The target is shikimate kinase from Corallococcus, and the binder is a 63-residue minibinder.

Target sequence: MSGSVAVPPRILLIGLSGVGKSTLAQALCSRWELPHVHIDGFRREHGDGTVAGEYFARAWFLRACSRTPRGIFEFSGSGIHRAAVRHAFQESAIPLLTVWLVMPHARRHERLAARQEPGTPRPDWKLPVSSNVIDEDGRRTLEQDLAQGFWEGPPGWRAERLEAVASFEILHQRFMELVREPTSRGCP

Starting binder, our first baseline: MSKEEKKEEKKEIKEIIKKQIKSVLKSVDENYADGVYVSAKYIGGDPSAENLEKLYKAILEKL

The predicted pose of the binder on its target:
């Protein structure tokens, strides 16, 4: 077995809504008996569907990111608060593996349209832009951050891209292979 | 959890909330073209002193 031996203590899953972050996170949490630290959980516990409730929920999420030494973490990876999330992880010397789950736009939208799970309490603001613009901005942010090493730099940090294209079994297998491989992207 | 631990936890949450608000204001100021989107999504209205104070008070009421 040539994997780098140990499970990374902190794994951050990022990606647009509908790419399968929660399904993978739940499987990893079950497999390794680790906490699932995700913004949707804090929205259920602390949110109330208002903008103020979102700030409150996000504050608890950020605190959990800074104080949880071992876990599976999850958020979209986009928006203006992603730097605060990065900073929260950087407050410790604990290694971080960030994995960007990628899915073709049409398939992701099919999965969202078919989704039957209840939503979390989030602000229902009427935004001045379409959801397609929001999704494209998010996709560009995730792509640029990975290319520019936004989730790398500190000792023991890795960032990887993972295509969420096949069955979940194949996705999970590819994730496990990725965990075992040494990173080459963060090395000068 | 002890009363002292809850007090310290609330203090940490307050500081994180202040940093979130500062980050939003910086983003609105630095990127005028996107400022309307940021204001709508992250403030729920114009970034006036009145609206920011209302937002901050509403957040603190959840503590």
């Amino acid at each position: 077995m040539s994997g780098s031996v140990a499970v990374p203590p902190r794994i951050l899953l990022i990606g647009l809504s509908g790419v399968g972050k929660s399904t993978l996170a739940q499987a990893l949490c079950s497999r390794w008996e680790l906490p699932h630290v995700h913004i949707d959980g804090f929205r259920r516990e602390h949110g109330d569907g208002t903008v103020a409730g979102e700030y409150f929920a996000r504050a608890w999420f950020l605190r959990a990111c800074s104080r949880t030494p071992r876990g599976i973490f999850e958020f979209s990876g986009s928006g203006i608060h992603r730097a605060a999330v990065r900073h929260a992880f950087q407050e410790s010397a604990i290694p971080l593996l960030t994995v960007w789950l990628v899915m073709p736009h049409a398939r992701r939208h099919e999965r969202l349209a078919a989704r039957q799970e209840p939503g979390t309490p989030r602000p229902d603001w009427k935004l001045p832009v379409s959801s397609n613009v929001i999704d494209e901005d998010g996709r560009r942010t995730l792509e640029q951050d990975l290319a520019q090493g936004f989730w790398e730099g500190p000792p023991g940090w890795r960032a990887e891209r993972l295509e969420a294209v096949a069955s979940f079994e194949i996705l999970h297998q590819r994730f496990m292979e990725l965990v075992r491989e040494p990173t080459s992207r963060g090395c000068p | 959890m002890s009363k002292e631990e809850k007090k310290e936890e609330k203090k940490e949450i307050k500081e994180i909330i202040k940093k979130q608000i500062k980050s939003v204001l910086k983003s609105v100021d630095e990127n005028y073209a996107d400022g309307v989107y940021v204001s709508a999504k992250y403030i729920g209205g114009d970034p006036s002193a009145e609206n920011l104070e209302k937002l901050y008070k509403a957040i603190l009421e959840k503590l």

Every structure and every verdict on binding here was computed, and none was measured at the bench.

## Candidate 1: Ser27 to Lys, Lys41 to Leu

Our model suggested that changing Ser27 to Lys and Lys41 to Leu does not noticeably affect recognition of the target. Ser27, on helix 1, packed against the target's Ile80, and Lys27 still did. Lys41, on helix 2, had only grazed the target's Leu127, while Leu41 packed against it properly. That small gain may have been offset by contacts lost elsewhere: the binder's Gln20 let go of the target's Arg58, and Val36 left Pro128. The baseline stayed as it was.

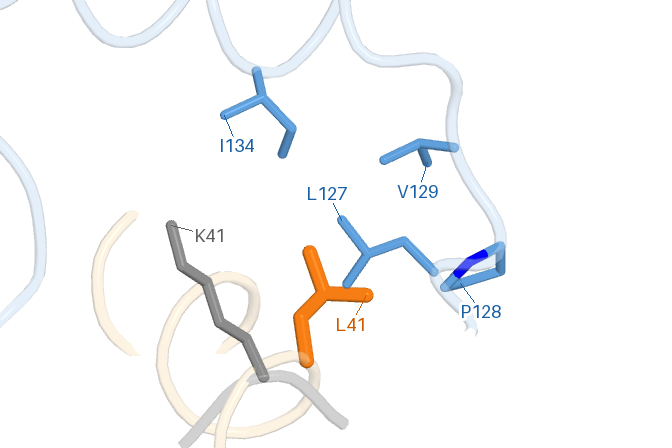
Lys41 to Leu near the target's Leu127, Pro128, Val129 and Ile134, with the old side chain gray, the new one orange and target residues blue. Throughout, dashed lines are the polar contacts of just the one model drawn; the text counts only contacts that most of the models share.

## Candidate 2: Ser27 to Asp, Leu63 to Glu

Here's the takeaway for Ser27 to Asp with Leu63 to Glu: binding was predicted to deteriorate badly. Asp27 hardly met the target's Ile80, where Ser27 had packed. At the end of the chain, Leu63 had covered the target's Phe56, and Glu63 held no lasting contact at all. Both changes put a negative charge where the target offers a nonpolar side chain, which is a likely reason for the drop, though the two can't be separated. The baseline was kept.

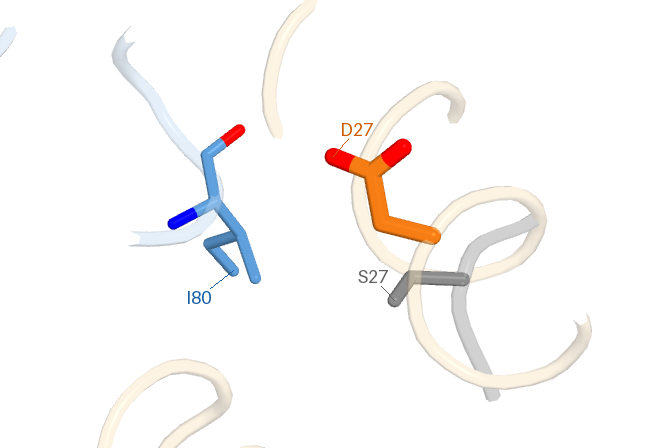
Ser27 to Asp beside the target's Ile80.

## Candidate 3: Val24 to Asp, Tyr37 to Met

With the starting design still the baseline, Val24 to Asp plus Tyr37 to Met was predicted to lower affinity for the target. Val24, on helix 1, packed on the target's Ile80. Asp24 kept that contact and added a hydrogen bond to the target's Tyr55, so the local picture looked richer. But Tyr37, in the loop before helix 2, had packed on the target's Val129 and Ile134, and Met37 only brushed Asp137. One plausible reading is that a new hydrogen bond didn't repay the cost of a charge beside nonpolar Ile80. The baseline didn't move.

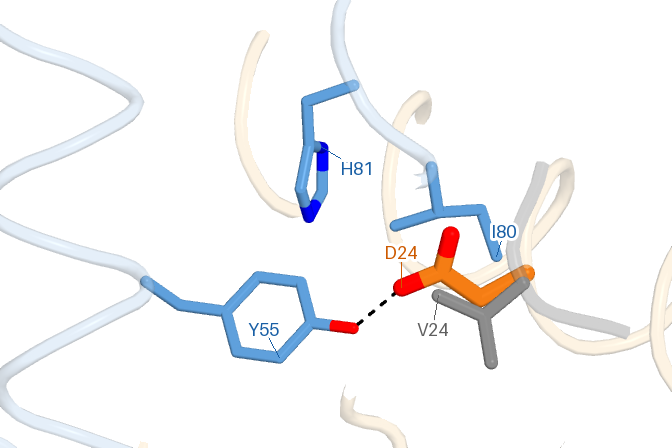
Val24 to Asp, with the target's Tyr55, Ile80 and His81.

## Candidate 4: Tyr37 to Asp, Leu55 to Ile

Tyr37 to Asp and Leu55 to Ile in the binder, when compared with the baseline, produced much looser binding in the prediction. Asp37 lost Tyr37's contacts with the target's Val129 and Ile134. On helix 3, Leu55 had packed on the target's Val51, Ala52 and Tyr55, and Ile55 no longer reached Ala52. Leu and Ile are equally greasy, so if position 55 contributed, side-chain shape is the likelier cause. The pair doesn't tell us which change did the harm, and the baseline stood.

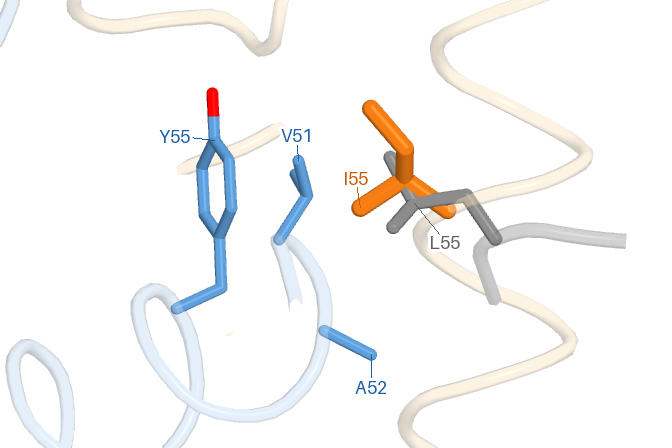
Leu55 to Ile against the target's Val51, Ala52 and Tyr55.

## Candidate 5: Gln20 to Phe, Ile59 to Leu

Our model estimated that Gln20 to Phe with Ile59 to Leu did not materially change binding. Gln20, in the middle of helix 1, made hydrogen bonds to the backbone of the target's Tyr55 and to Arg58. Phe20 gave up both, yet still packed on Tyr55, Arg58, Leu62 and His81. Leu59, on helix 3, kept Ile59's contacts with the target's Ala52 and Tyr55 and added Phe56. Perhaps nonpolar packing made up for the missing hydrogen bonds. Neither change was carried forward.

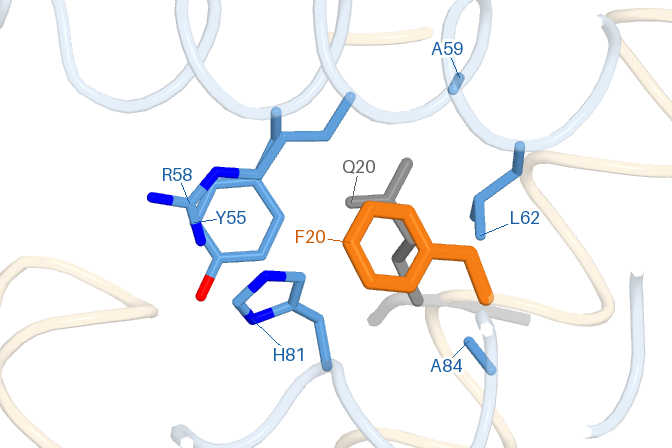
Gln20 to Phe among the target's Tyr55, Arg58, Ala59, Leu62, His81 and Ala84.

## Candidate 6: Glu12 to Trp, Tyr42 to Trp

Our model suggested that Glu12 to Trp together with Tyr42 to Trp hinders recognition of the target. Glu12, on helix 1, formed salt bridges with the target's Arg63 and Arg67. Trp12 packed on both arginines but, having no charge, could not pair with them, and that probably hurt. On helix 2, Trp42 kept the backbone hydrogen bond to the target's Tyr55 and the contact with Ile80, but exchanged His81 for Gly79. The share owed to each Trp is unknown. The baseline remained.

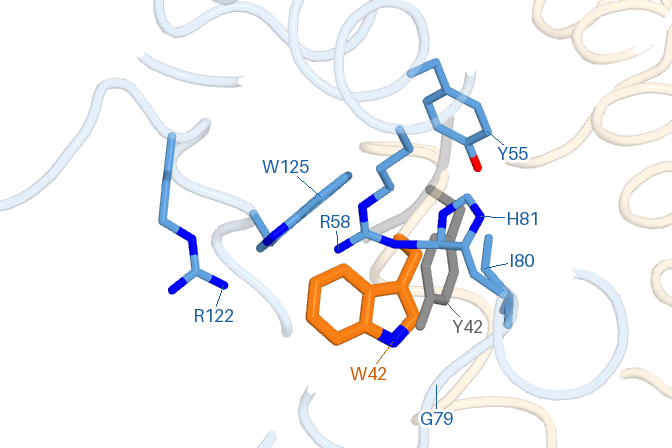
Tyr42 to Trp, with the target's Tyr55, Arg58, Gly79, Ile80, His81, Arg122 and Trp125.

## Candidate 7: Ile17 to Phe, Lys41 to Arg

Here's the takeaway for Ile17 to Phe with Lys41 to Arg: binding was expected to deteriorate sharply. Ile17, on helix 1, packed on the target's Ala59, and the larger Phe17 packed on Tyr55 instead. Arg41 made more contact than Lys41 had, packing on the target's Trp125 and Leu127, but it also sat close to Arg122. Two positive charges near each other repel, which may be part of the story. More contact did not mean a better prediction, and the baseline held.

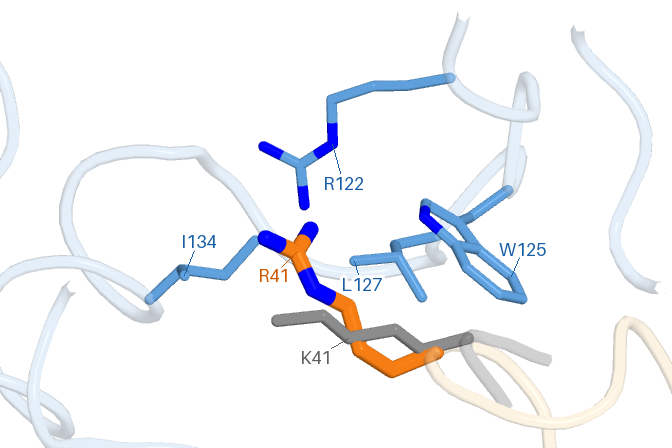
Lys41 to Arg near the target's Arg122, Trp125, Leu127 and Ile134.

## Candidate 8: Ile21 to Asn, Ala40 to Ile

With the baseline still unchanged from the start, Ile21 to Asn plus Ala40 to Ile was predicted to lower affinity for the target. Ile21, on helix 1, packed on the target's Tyr55, and Asn21 made no lasting contact. Ala40, on helix 2, packed on the target's Pro128, and the bulkier Ile40 lost that too. A polar Asn is a poor stand-in for a nonpolar side chain against an aromatic ring, a fair guess at part of the loss. Both changes were dropped.

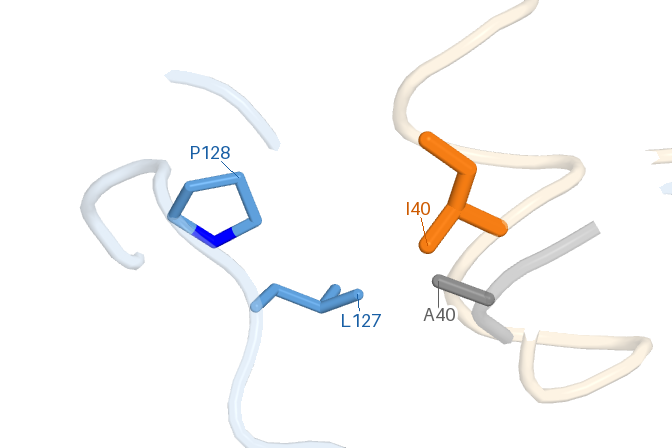
Ala40 to Ile by the target's Leu127 and Pro128.

## Candidate 9: Tyr42 to Leu, Ile59 to Met

Tyr42 to Leu and Ile59 to Met in the binder, when compared with the baseline, produced looser binding by the model's estimate. Leu42 kept the hydrogen bond to the target's Tyr55, as it could, because that bond comes from the binder's backbone. It still packed on Ile80 but lost His81. Met59 matched Ile59's contacts with Ala52 and Tyr55. Leu has neither the aromatic ring nor the hydroxyl of Tyr, which may explain some of the drop. The baseline was retained.

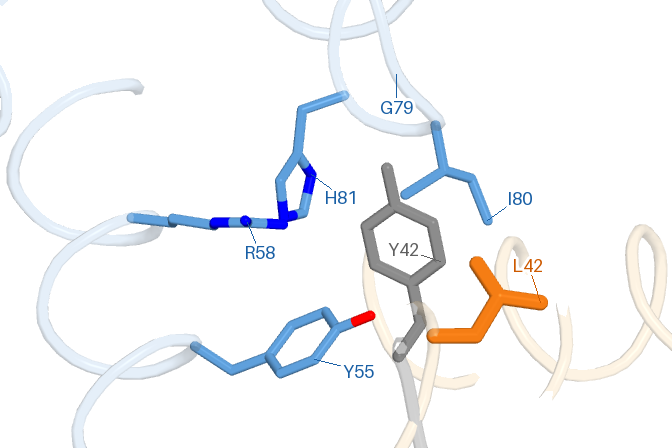
Tyr42 to Leu, with the target's Tyr55, Arg58, Gly79, Ile80 and His81.

## Candidate 10: Ile13 to Met, Gln20 to Met

Our model estimated that Ile13 to Met with Gln20 to Met boosted binding. Met20 gave up Gln20's hydrogen bonds to the target but kept its packing on Tyr55, Arg58, Leu62 and His81, and added Ala59. Met13, one turn from the start of the helix 1 contact face, kept the target's Ala59, Trp60 and Arg63 while losing Phe56. A flexible, nonpolar side chain seems to suit position 20, though the two changes were never tested apart. Both were carried forward into a new baseline.

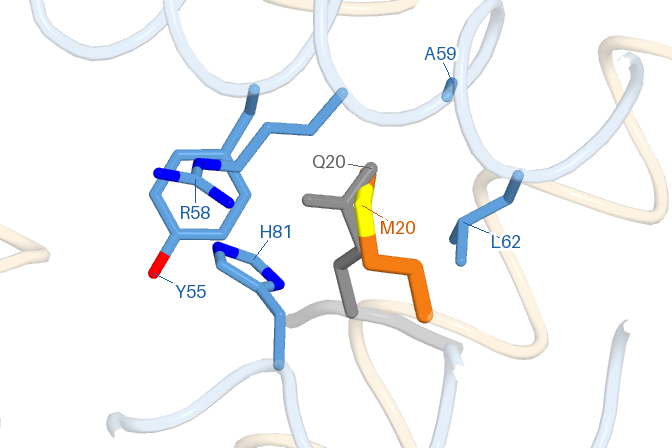
Gln20 to Met among the target's Tyr55, Arg58, Ala59, Leu62 and His81.

## Candidate 11: Ala40 to Gln, Ala58 to Val

Our model suggested that Ala40 to Gln and Ala58 to Val, made on the Met13 and Met20 baseline, do not appreciably affect recognition of the target. In this baseline Ala40 had no lasting contact, and Gln40 only skimmed the target's Leu127, Pro128 and Trp125. On helix 3, Val58 packed on the target's Ala52, which Ala58 had just grazed. Tyr42 lost its contact with Trp125. These were light contacts, so a small net effect is unsurprising. The baseline was left alone.

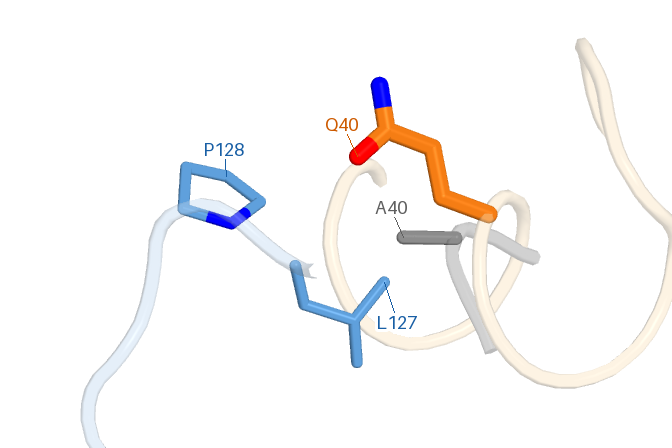
Ala40 to Gln by the target's Leu127 and Pro128.

## Candidate 12: Asp34 to Asn, Lys62 to Ile

Here's the takeaway for Asp34 to Asn with Lys62 to Ile: predicted binding held roughly steady. Lys62, near the end of helix 3, had a salt bridge with the target's Asp48 and packed on Ala52, Gly53 and Phe56. Ile62 kept only Ala52 and Phe56. Meanwhile Asp34 had sat near the target's Asp137, and Asn34 removed that clash of negative charges. The relief at one site may have balanced the lost salt bridge at the other. The baseline went on unchanged.

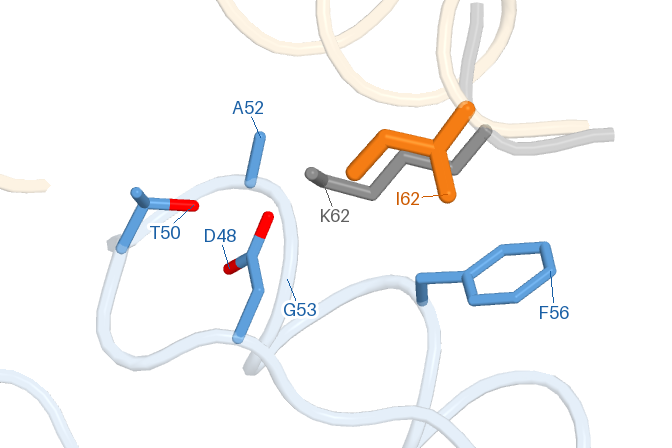
Lys62 to Ile, with the target's Asp48, Thr50, Ala52, Gly53 and Phe56.

## Candidate 13: Glu12 to Pro, Leu55 to His

With the Met13 and Met20 design as the baseline, Glu12 to Pro plus Leu55 to His was predicted to lower affinity for the target severely. The model could not settle on a reliable placement for this binder, so there are no new contacts to read. What was at stake is clear: Glu12's salt bridges with the target's Arg63 and Arg67, and Leu55's packing on Val51, Ala52 and Tyr55. Proline also tends to break helices, and position 12 lies within helix 1, so a damaged helix is a reasonable suspicion. The baseline survived.

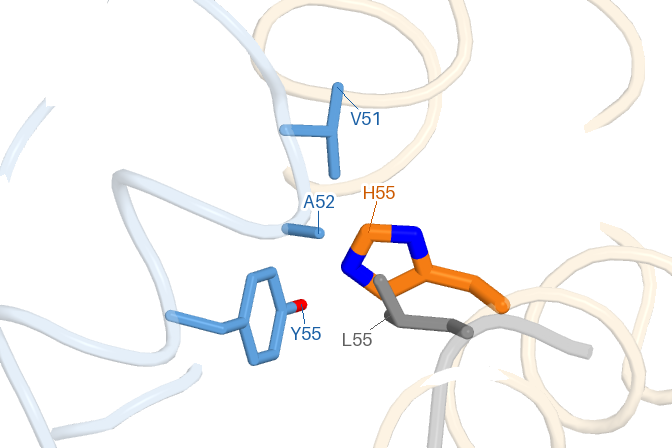
Leu55 to His, laid onto the baseline's pose, near the target's Val51, Ala52 and Tyr55.

## Candidate 14: Leu25 to Arg, Tyr32 to Lys

Leu25 to Arg and Tyr32 to Lys in the binder, when compared with the baseline, produced tighter binding in the prediction. Both positions are on helix 1, and neither touched the target before or after. The one listed difference at the interface was a loss, Tyr42's contact with the target's Trp125. So the contacts don't explain this result. Arg25 and Lys32 joined Met13 and Met20 in the new baseline.

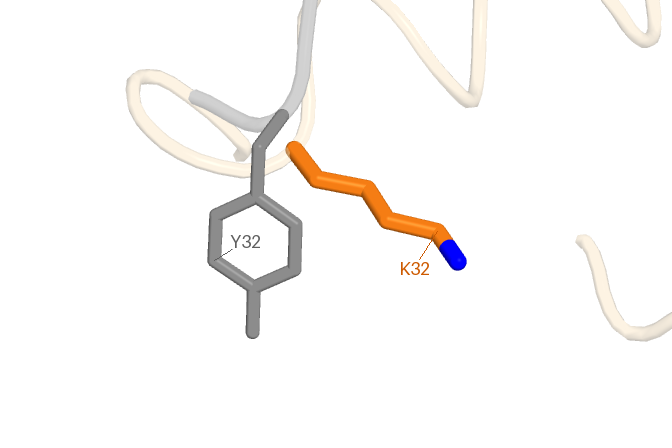
Tyr32 to Lys, with no target residue close enough to be drawn.

## Candidate 15: Val36 to Glu, Tyr37 to Asp

Our model estimated that Val36 to Glu with Tyr37 to Asp boosted binding. Val36, in the loop before helix 2, had no lasting contact in this baseline, and Glu36 formed a salt bridge with the target's Arg140. Asp37 gave up Tyr37's packing on Val129. Nearby, Tyr42 gained a hydrogen bond to the target's Asp137 and packing on Ile134. The pairing of opposite charges at Glu36 is the likeliest help. Asp37 had also appeared in candidate 4, which fared badly, so its effect may depend on its company. Both changes entered the baseline.

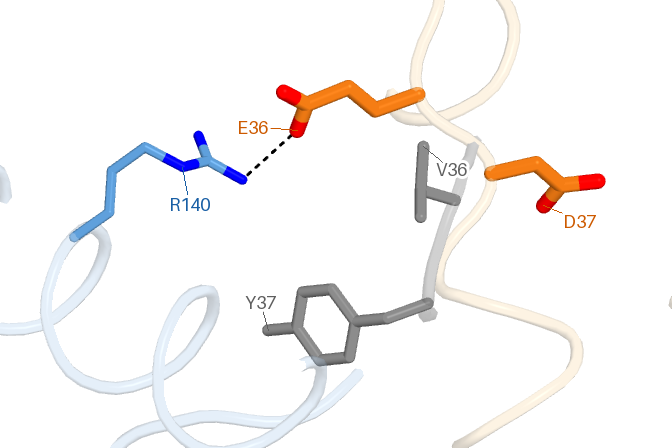
Val36 to Glu and Tyr37 to Asp near the target's Arg140, with the old binder laid onto the new pose.

## Candidate 16: Met20 to Gln, Val24 to Leu

Our model suggested that Met20 to Gln together with Val24 to Leu hinders recognition of the target. Gln20 regained a hydrogen bond to the backbone of Tyr55 but packed only on Ala59 and Leu62, where Met20 had also covered Tyr55 and Arg58. Leu24 merely grazed Ile80, which Val24 had packed against. Ser23 and Ser27 also lost hydrogen bonds to the target's backbone at Ala84 and Ile80. Reduced nonpolar packing is a sensible partial explanation. The baseline kept Met20 and Val24.

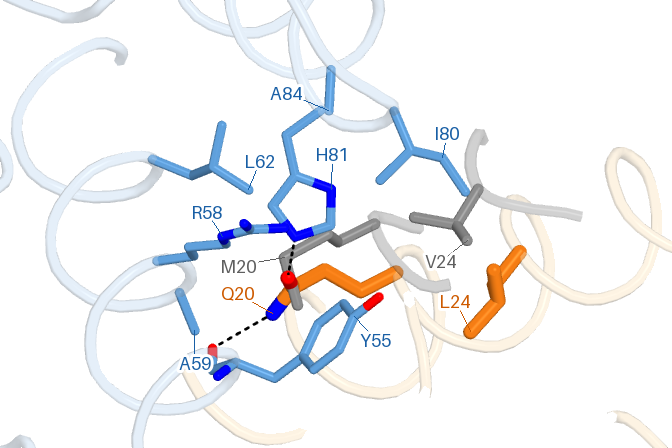
Met20 to Gln and Val24 to Leu, with the target's Tyr55, Arg58, Ala59, Leu62, Ile80, His81 and Ala84.

## Candidate 17: Val38 to Leu, Leu63 to Val

Here's the takeaway for Val38 to Leu with Leu63 to Val: binding was predicted to deteriorate. Leu38, on helix 2, kept Val38's contact with the target's Asp137 and added Val129. Val63 scarcely met Phe56, which Leu63 had covered. Ser27's hydrogen bond to Ile80's backbone went too, as did Ile43's packing on Tyr55. The shorter reach of Val at position 63 may have contributed. The baseline was not replaced.

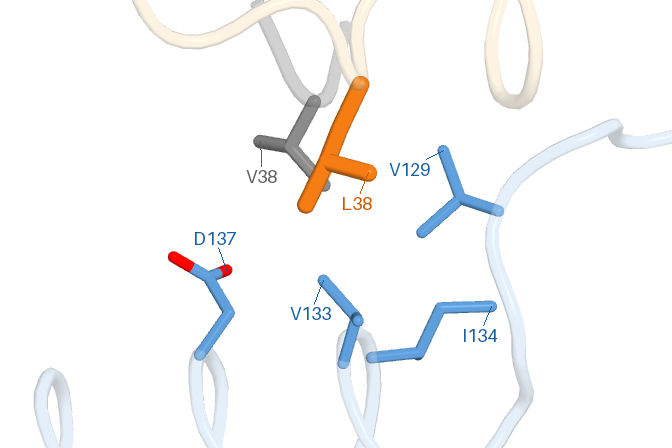
Val38 to Leu, with the target's Val129, Val133, Ile134 and Asp137.

## The overall best

The best design was candidate 15, predicted to bind far better than the start. It carries Met13, Met20, Arg25, Lys32, Glu36 and Asp37.

Final binder sequence: MSKEEKKEEKKEMKEIIKKMIKSVRKSVDENKADGEDVSAKYIGGDPSAENLEKLYKAILEKL

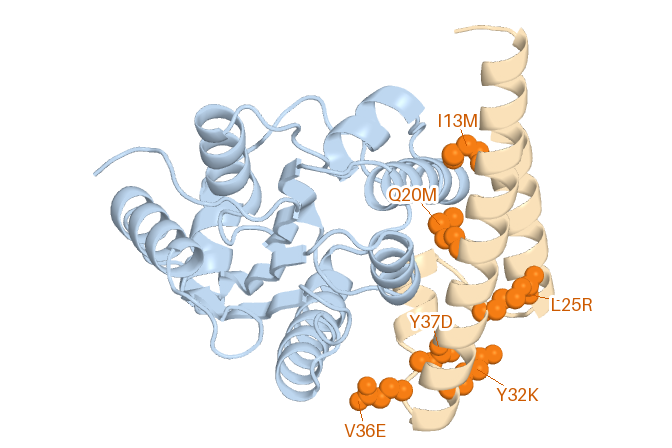
The whole final complex, with the target pale blue, the binder pale orange and the side chains that differ from the start as orange spheres.

## What this target wants from a binder

The predictions favored a helix 1 with two kinds of surface. Toward its start, Glu9 and Glu12 paired with the target's Arg63 and Arg67, and both candidates that removed Glu12 fell. Further along, nonpolar side chains did the work. Met at position 20 looked better than Gln, with Phe about level with Gln, though partners changed each time. Near the target's Ile80, Val24 outlasted Asp and Leu, while position 27 accepted Ser or Lys but not, it seems, Asp.

On helix 2, Tyr42 was worth keeping: Trp and Leu both appeared in weaker candidates. Just before it, an acid at position 36 could meet Arg140. On helix 3, Leu55 belonged against Val51 and Ala52, and the candidates with Ile or His there dropped sharply. Leu63 suited Phe56 better than Glu or Val did.

What to avoid, then, is acid beside Ile80 or Phe56, extra positive charge near Arg122, and proline inside helix 1. Since changes always came in pairs, each of these lessons is a lean, not a proof. And Arg25 and Lys32 are a reminder that a prediction can improve for reasons the contacts don't show.